Biochemist: The target is a RiboL-PSP-HEPN domain-containing protein from Actinomycetes, possibly just one domain of it.

Target sequence: MERLDDEISDNVRNALARFLAVRACGHIEFLFDECLATYVESHSHPNVAAYVRSGLFTGRNPWPNDLARRMSRINILWSQELDELFDENDELLRREVSFLVDRRNKIAHGQNEGMQIRKSLDLADHALSIGDWISERLDPRH

Starting minibinder: MKKKFERLAASFRRLDRDGLEFFEASIRDANGDDDGKELLRLIKAAFEKINESFENLLEARER

Structural biologist: The structures and binding changes we discuss are computational predictions, not experimental observations.

Biochemist: In the first trial, is the binder mutation p.Asn51Glu tolerated without loss of affinity?

Structural biologist: Yes, predicted affinity is about unchanged. Asn51, in the binder's second helix, hydrogen-bonds to the target's Arg23. Glutamate could in principle pair with that arginine, but only grazes it. The hydrogen bond seems dispensable, and the starting design remains the baseline.

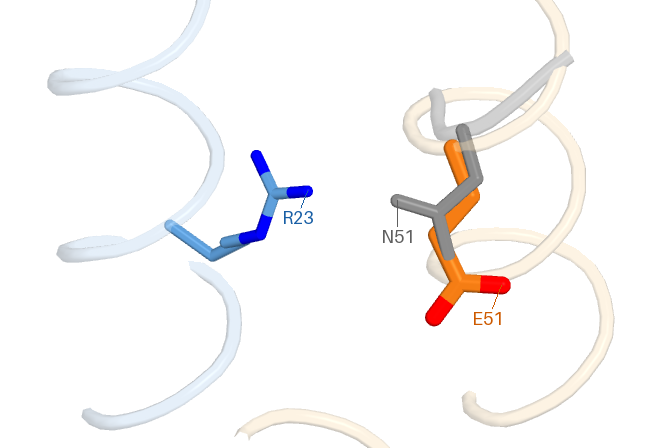
The p.Asn51Glu site beside target Arg23, with the old side chain gray, the new one orange and target residues blue. The close-ups each come from a single predicted structure, whose polar contacts are dashed; some don't hold up in repeat predictions, and the text doesn't count them.

Biochemist: Following p.Phe47Tyr, how does the binder compare with the baseline?

Structural biologist: It is predicted to bind worse, so Phe47 stays. Either ring, projecting from the second helix, lies against the target's Phe19, Leu20 and Arg23, but binder Phe23 loses target Ala15 and Phe19. The added hydroxyl may be hard to accommodate in this largely nonpolar spot.

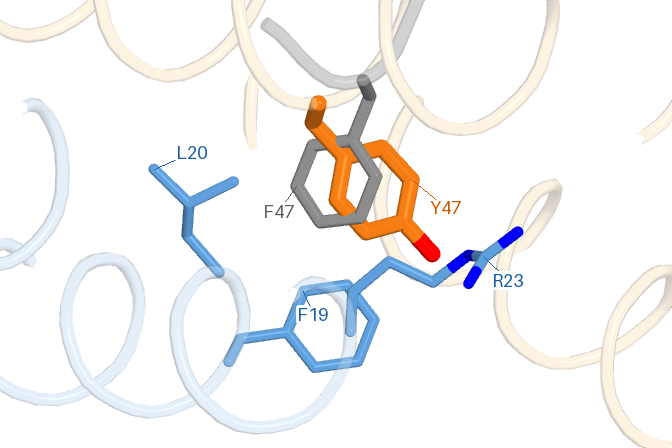
The p.Phe47Tyr site with target Phe19, Leu20 and Arg23.

Biochemist: If p.Ile50Met and p.Ser53Ala were the only differences from the baseline, would binding remain the same?

Structural biologist: No, predicted binding increases, and this becomes the baseline. Both sit in the second helix. Met50 keeps isoleucine's contacts with target Arg23, Ala24, His27 and Leu128 and also reaches Ala124. Position 53 is marginal to the interface either way. Methionine's flexible reach and alanine's helix preference could each help, but their effects aren't separated.

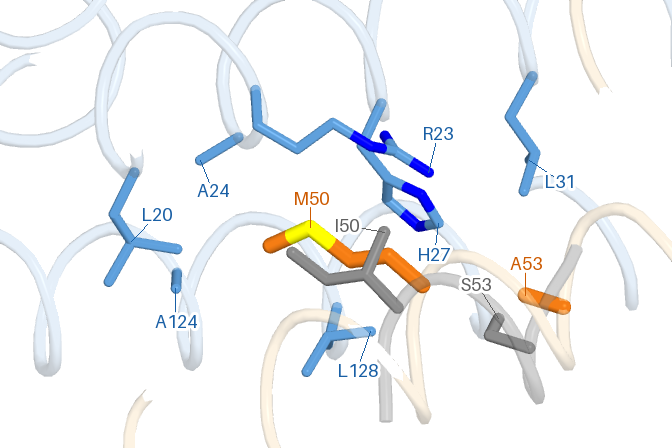
The p.Ile50Met and p.Ser53Ala sites with target Arg23, Ala24, His27, Leu31, Ala124 and Leu128.

Biochemist: Are p.Leu8Ala, p.Met50Lys, p.Phe54Met and p.Leu57Ile tolerated together?

Structural biologist: No, the prediction is far worse, with no reliable binding arrangement, and they are dropped. In the baseline, Leu8 meets target Phe30 and Phe57, Phe54 meets His27 and Leu31, and Leu57 meets Glu34 and Cys35. Disturbing these while putting a charge in Met50's mostly nonpolar niche is plausibly too much, though no single mutation can be blamed.

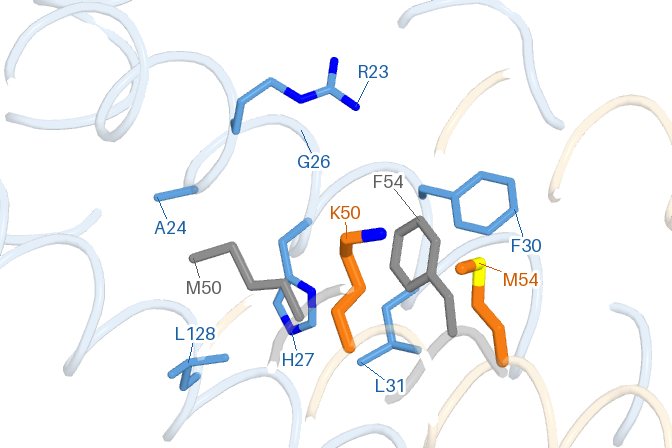
The p.Met50Lys and p.Phe54Met sites with target Arg23, Ala24, His27, Phe30, Leu31 and Leu128.

Biochemist: How does the binder compare after p.Leu15Phe with p.Phe47Trp?

Structural biologist: It is predicted to bind far worse, and neither is kept. Trp47 retains the same target neighbors, while first-helix position 15 switches from target Phe19 to Arg23. The whole binder shifts, and its Phe23 loses target Ala15 and Phe19. Two larger side chains may crowd this patch.

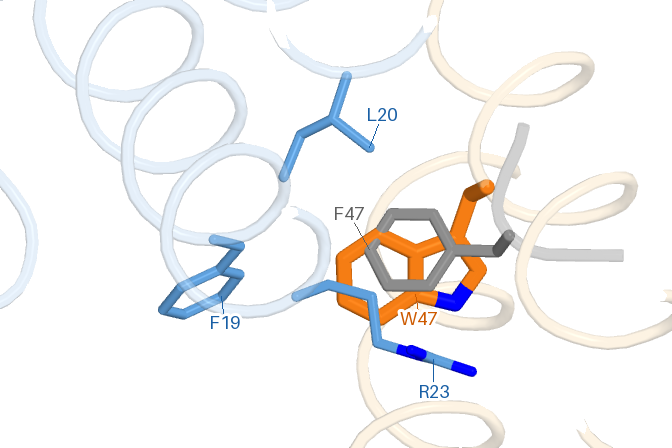
The p.Phe47Trp site with target Phe19, Leu20 and Arg23.

Biochemist: With p.Leu57Phe alone, would binding stay the same?

Structural biologist: No, it is expected to decrease, so Leu57 stays. Late in the second helix, leucine rests against target Glu34 and Cys35. Phenylalanine adds Leu31 and Thr38, but binder Met50 loses target Ala124. Perhaps the ring gains its contacts at the expense of the fit farther along the helix.

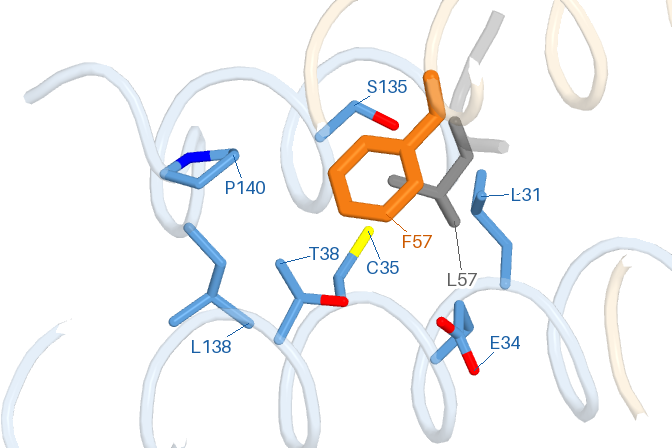
The p.Leu57Phe site with target Leu31, Glu34, Cys35 and Thr38.

Biochemist: Is p.Ala60Ile tolerated?

Structural biologist: Yes, predicted affinity even improves, and it joins the baseline. Ala60, near the end of the second helix, has no consistent partner. Isoleucine reaches Pro140 and Arg141 in the target's terminal loop, probably burying nonpolar surface that alanine is too short to cover. Binder Phe54 also gains target Phe30, and Leu57 gains Thr38.

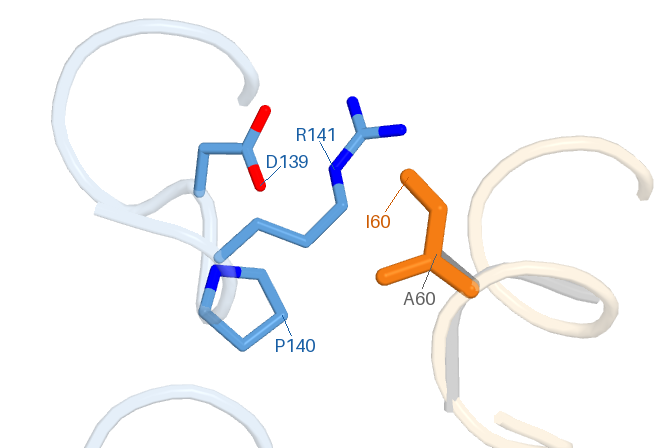
The p.Ala60Ile site with target Asp139, Pro140 and Arg141.

Biochemist: Following p.Leu8Ser, how does binding compare?

Structural biologist: It is far weaker in the prediction, so Leu8 stays. This first-helix position still touches target Phe30, but a small polar serine presumably covers the ring poorly. Other contacts go too: binder Phe5 loses target Phe30, and binder Phe54 loses His27.

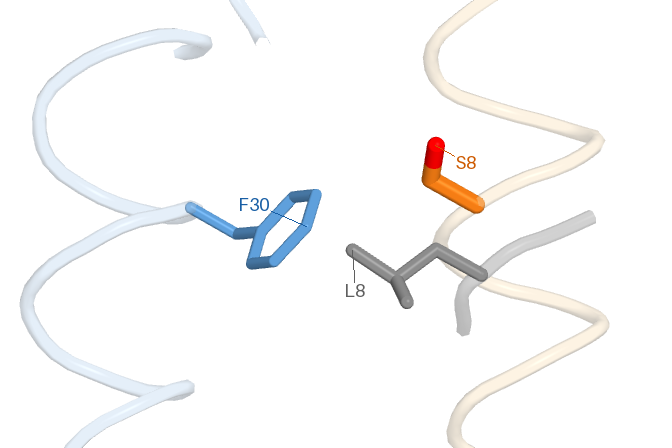
The p.Leu8Ser site with target Phe30.

Biochemist: Would binding be unchanged with p.Leu15Ser and p.Asp16His?

Structural biologist: No, computed binding falls sharply, and the pair is discarded. In the first helix, Ser15 only brushes target Phe19, which leucine lay against. His16 finds no lasting partner, whereas Asp16 forms a salt bridge with target Arg23. Losing that charge pair is a plausible cause, but this trial doesn't isolate it.

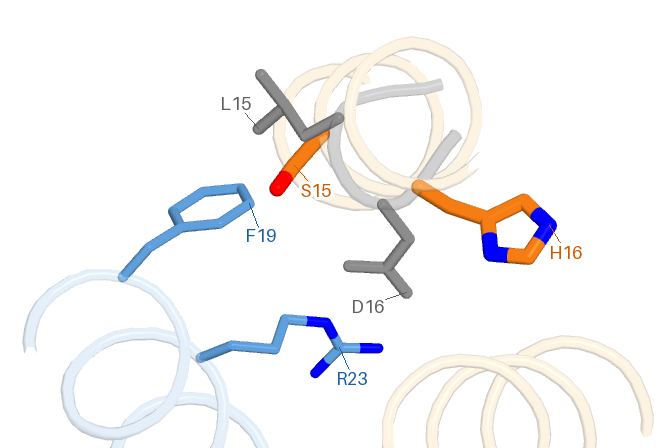
The p.Leu15Ser and p.Asp16His sites with target Phe19 and Arg23.

Biochemist: Can the binder take p.Asp33Phe and p.Phe54Leu without losing affinity?

Structural biologist: No, the predicted loss is large, and the baseline stands. Asp33, in the loop between the binder's helices, pairs with target Arg13, while phenylalanine there makes no consistent contact. Phe54 spans target His27, Phe30 and Leu31, whereas leucine hardly reaches Leu31. Either loss could matter.

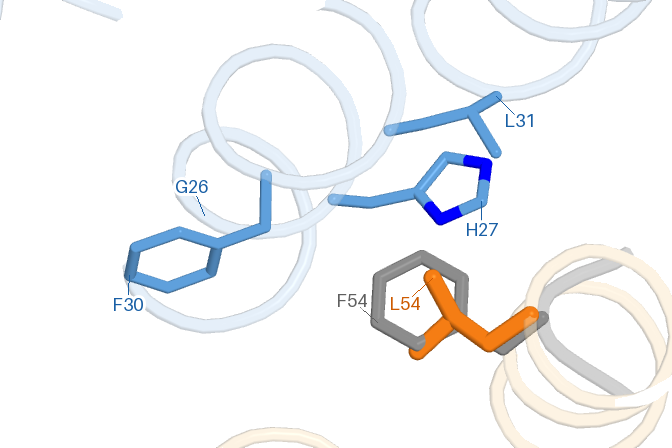
The p.Phe54Leu site with target His27, Phe30 and Leu31.

Biochemist: How does p.Phe47Tyr compare on the current baseline?

Structural biologist: It is predicted to bind far worse and is rejected again. Tyrosine keeps target Leu20 and Arg23 but now loses Phe19. Two setbacks on different backgrounds suggest that this site favors a ring without a polar tip.

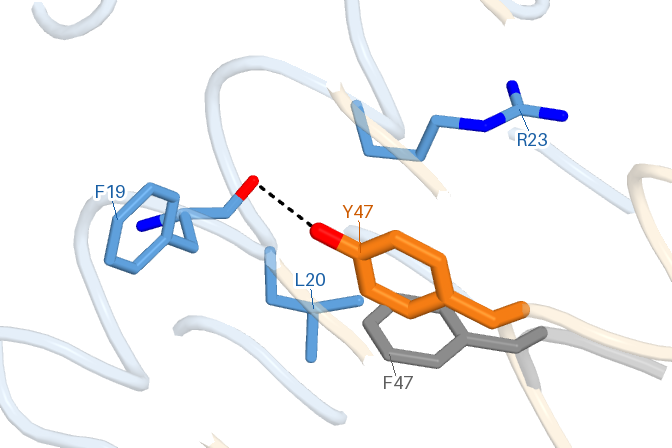
The p.Phe47Tyr site with target Phe19, Leu20 and Arg23.

Biochemist: If p.Leu57Gln and p.Arg61Met were the only differences, would binding hold steady?

Structural biologist: No, modelled binding decreases, so neither is kept. Gln57 retains target Cys35 and hydrogen-bonds to Thr38, but loses Glu34. One helical turn along, Met61 still meets target Thr38 and removes arginine's possible repulsion with target Arg53, but gives up its salt bridge to Glu34. Those gains apparently don't cover the losses.

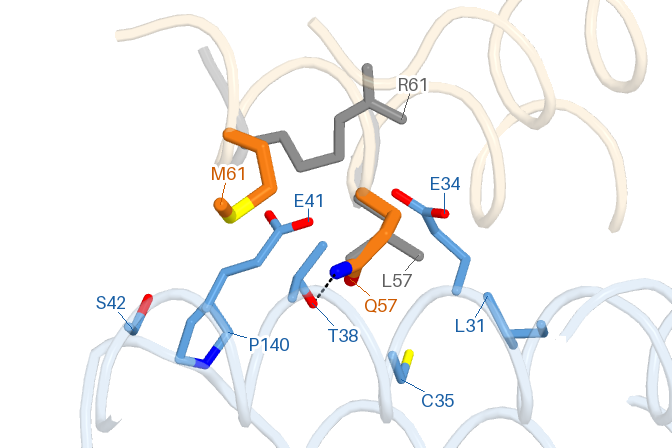
The p.Leu57Gln and p.Arg61Met sites with target Glu34, Cys35 and Thr38.

Biochemist: Is p.Lys49Arg tolerated?

Structural biologist: Yes, with predicted affinity about the same, so the baseline keeps Lys49. Both side chains extend from the second helix along target Leu128, and arginine adds a salt bridge to Asp125. Such a pair may gain little over leaving both charges in water.

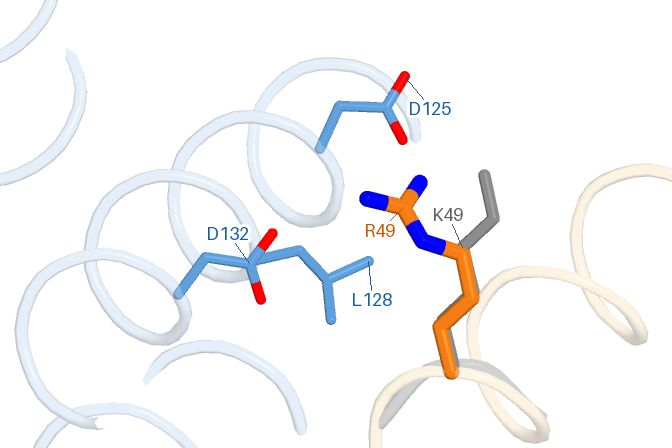
The p.Lys49Arg site with target Asp125, Leu128 and Asp132.

Biochemist: Where does the binder stand after p.Leu8Met and p.Phe23Asn?

Structural biologist: Far below the baseline in predicted binding, so both are dropped. Met8 scarcely meets target Phe30, and binder Phe5 loses target Phe30 and Phe57. Farther along the first helix, Asn23 keeps target Val12 and Leu16 as neighbors, but offers them a polar amide instead of a greasy ring. Both mutations could contribute.

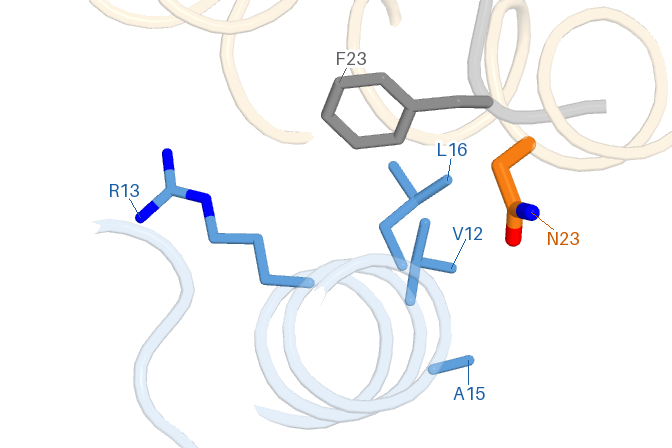
The p.Phe23Asn site with target Val12, Arg13, Ala15 and Leu16.

Biochemist: Would p.Phe5Leu alone leave binding the same?

Structural biologist: Yes, it is expected to stay about the same, and Phe5 is retained. Near the start of the first helix, phenylalanine touches target Phe30, Glu34 and Phe57, while leucine keeps only Glu34. The ring may be dispensable, or new contacts may compensate, such as binder Arg61's salt bridge to target Glu41.

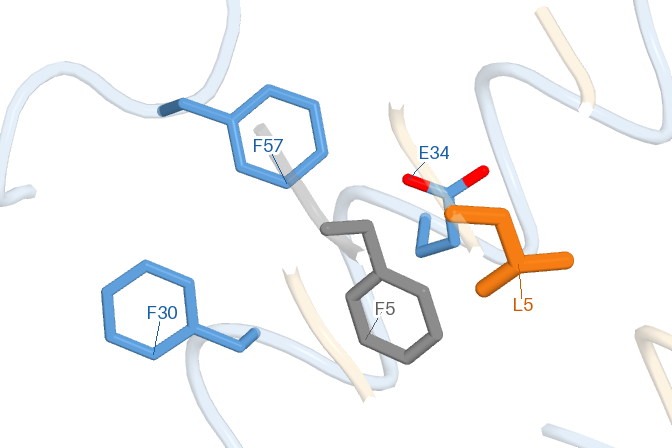
The p.Phe5Leu site with target Phe30, Glu34 and Phe57.

Biochemist: Is p.Met50Tyr tolerated without loss of affinity?

Structural biologist: No, predicted affinity drops, so Met50 stays. Tyrosine keeps methionine's partners and adds a hydrogen bond to the backbone of target Ala124. However, binder Leu39 loses target Arg118, and Ile43 loses Ile117. The rigid ring may nudge the second helix out of position.

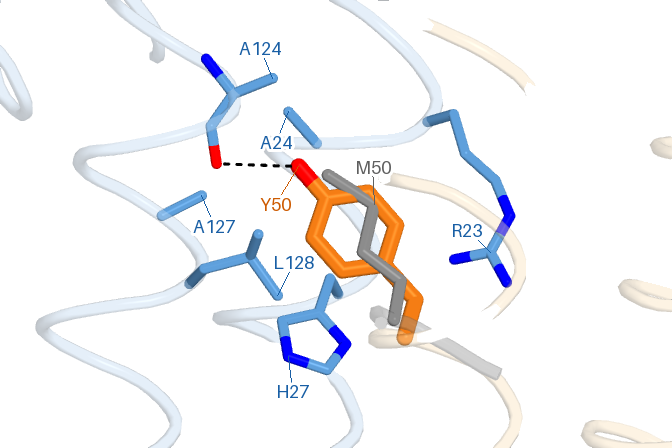
The p.Met50Tyr site with target Arg23, Ala24, His27, Ala124 and Leu128.

Biochemist: Following p.Phe23Leu, how does the binder compare?

Structural biologist: It is predicted to bind comparably, and the baseline is unchanged. Leucine keeps target Leu16 and lets go of Val12. A smaller hydrophobic side chain seems sufficient here.

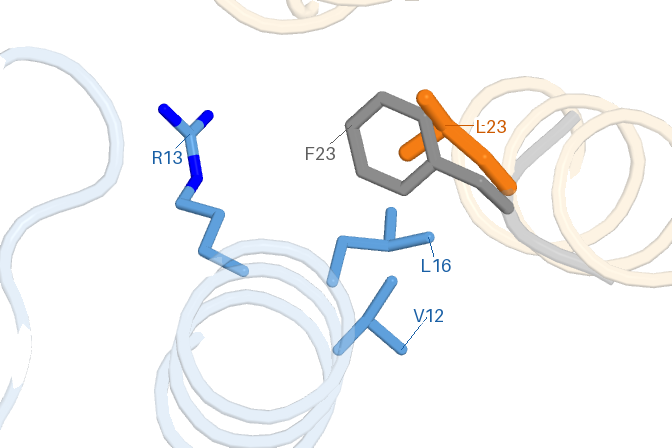
The p.Phe23Leu site with target Val12, Arg13 and Leu16.

Biochemist: With p.Leu15Ser, p.Gly19Ala, p.Leu42Arg and p.Ile43Val together, would binding remain the same?

Structural biologist: No, predicted binding increases, and all four are carried forward. Ser15 stays against target Phe19, and Ala19 now joins it, perhaps also steadying the first helix better than glycine. In the second helix, Val43 keeps target Leu16 and Leu121 but loses Ile117. Arg42 maintains contact with target Leu121, though it sits near the like-charged Arg118. These mixed changes don't clearly explain the gain. Since Ser15 is acceptable here, p.Asp16His looks the likelier cause of their earlier joint loss.

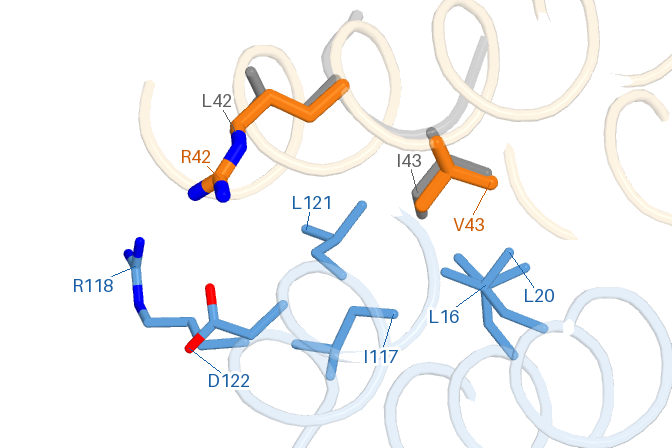
The p.Leu42Arg and p.Ile43Val sites with target Leu16, Ile117, Arg118 and Leu121.

Biochemist: Which design is best overall?

Structural biologist: That last one, which has a confidently modelled interface and is predicted to bind far better than the start. It carries p.Leu15Ser, p.Gly19Ala, p.Leu42Arg, p.Ile43Val, p.Ile50Met, p.Ser53Ala and p.Ala60Ile.

Final sequence: MKKKFERLAASFRRSDRDALEFFEASIRDANGDDDGKELLRRVKAAFEKMNEAFENLLEIRER

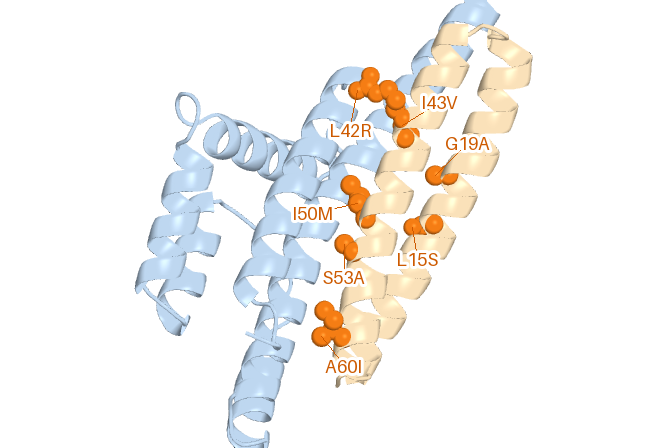
The final complex, with the target pale blue, the binder pale orange and side chains that differ from the start shown as orange spheres.

Biochemist: What does this target want from a binder?

Structural biologist: The predictions favor two helices presenting well-fitted nonpolar side chains. Single mutations make the clearest case for Leu8 against target Phe30, Phe47 against target Phe19, Leu20 and Arg23, and Ile60 at the target's terminal loop. They also favor flexible Met50 between target Ala24 and Leu128, and Leu57 beside target Glu34 and Cys35, over aromatic rings.

Combined mutations suggest, less firmly, keeping binder Phe54 over target His27, Phe30 and Leu31, and the salt bridges from binder Asp16, Asp33 and Arg61 to target Arg23, Arg13 and Glu34, respectively. There is more latitude at binder positions 5 and 23, which accept leucine, at 49, which accepts arginine, and at 51, which accepts glutamate.

The predictions discourage a small polar residue at binder position 8, a hydroxyl or probably extra bulk at 47, and rings at 50 or 57. An added hydrogen bond or salt bridge is no guarantee of better predicted binding, and preserving the nonpolar fit appears to matter more.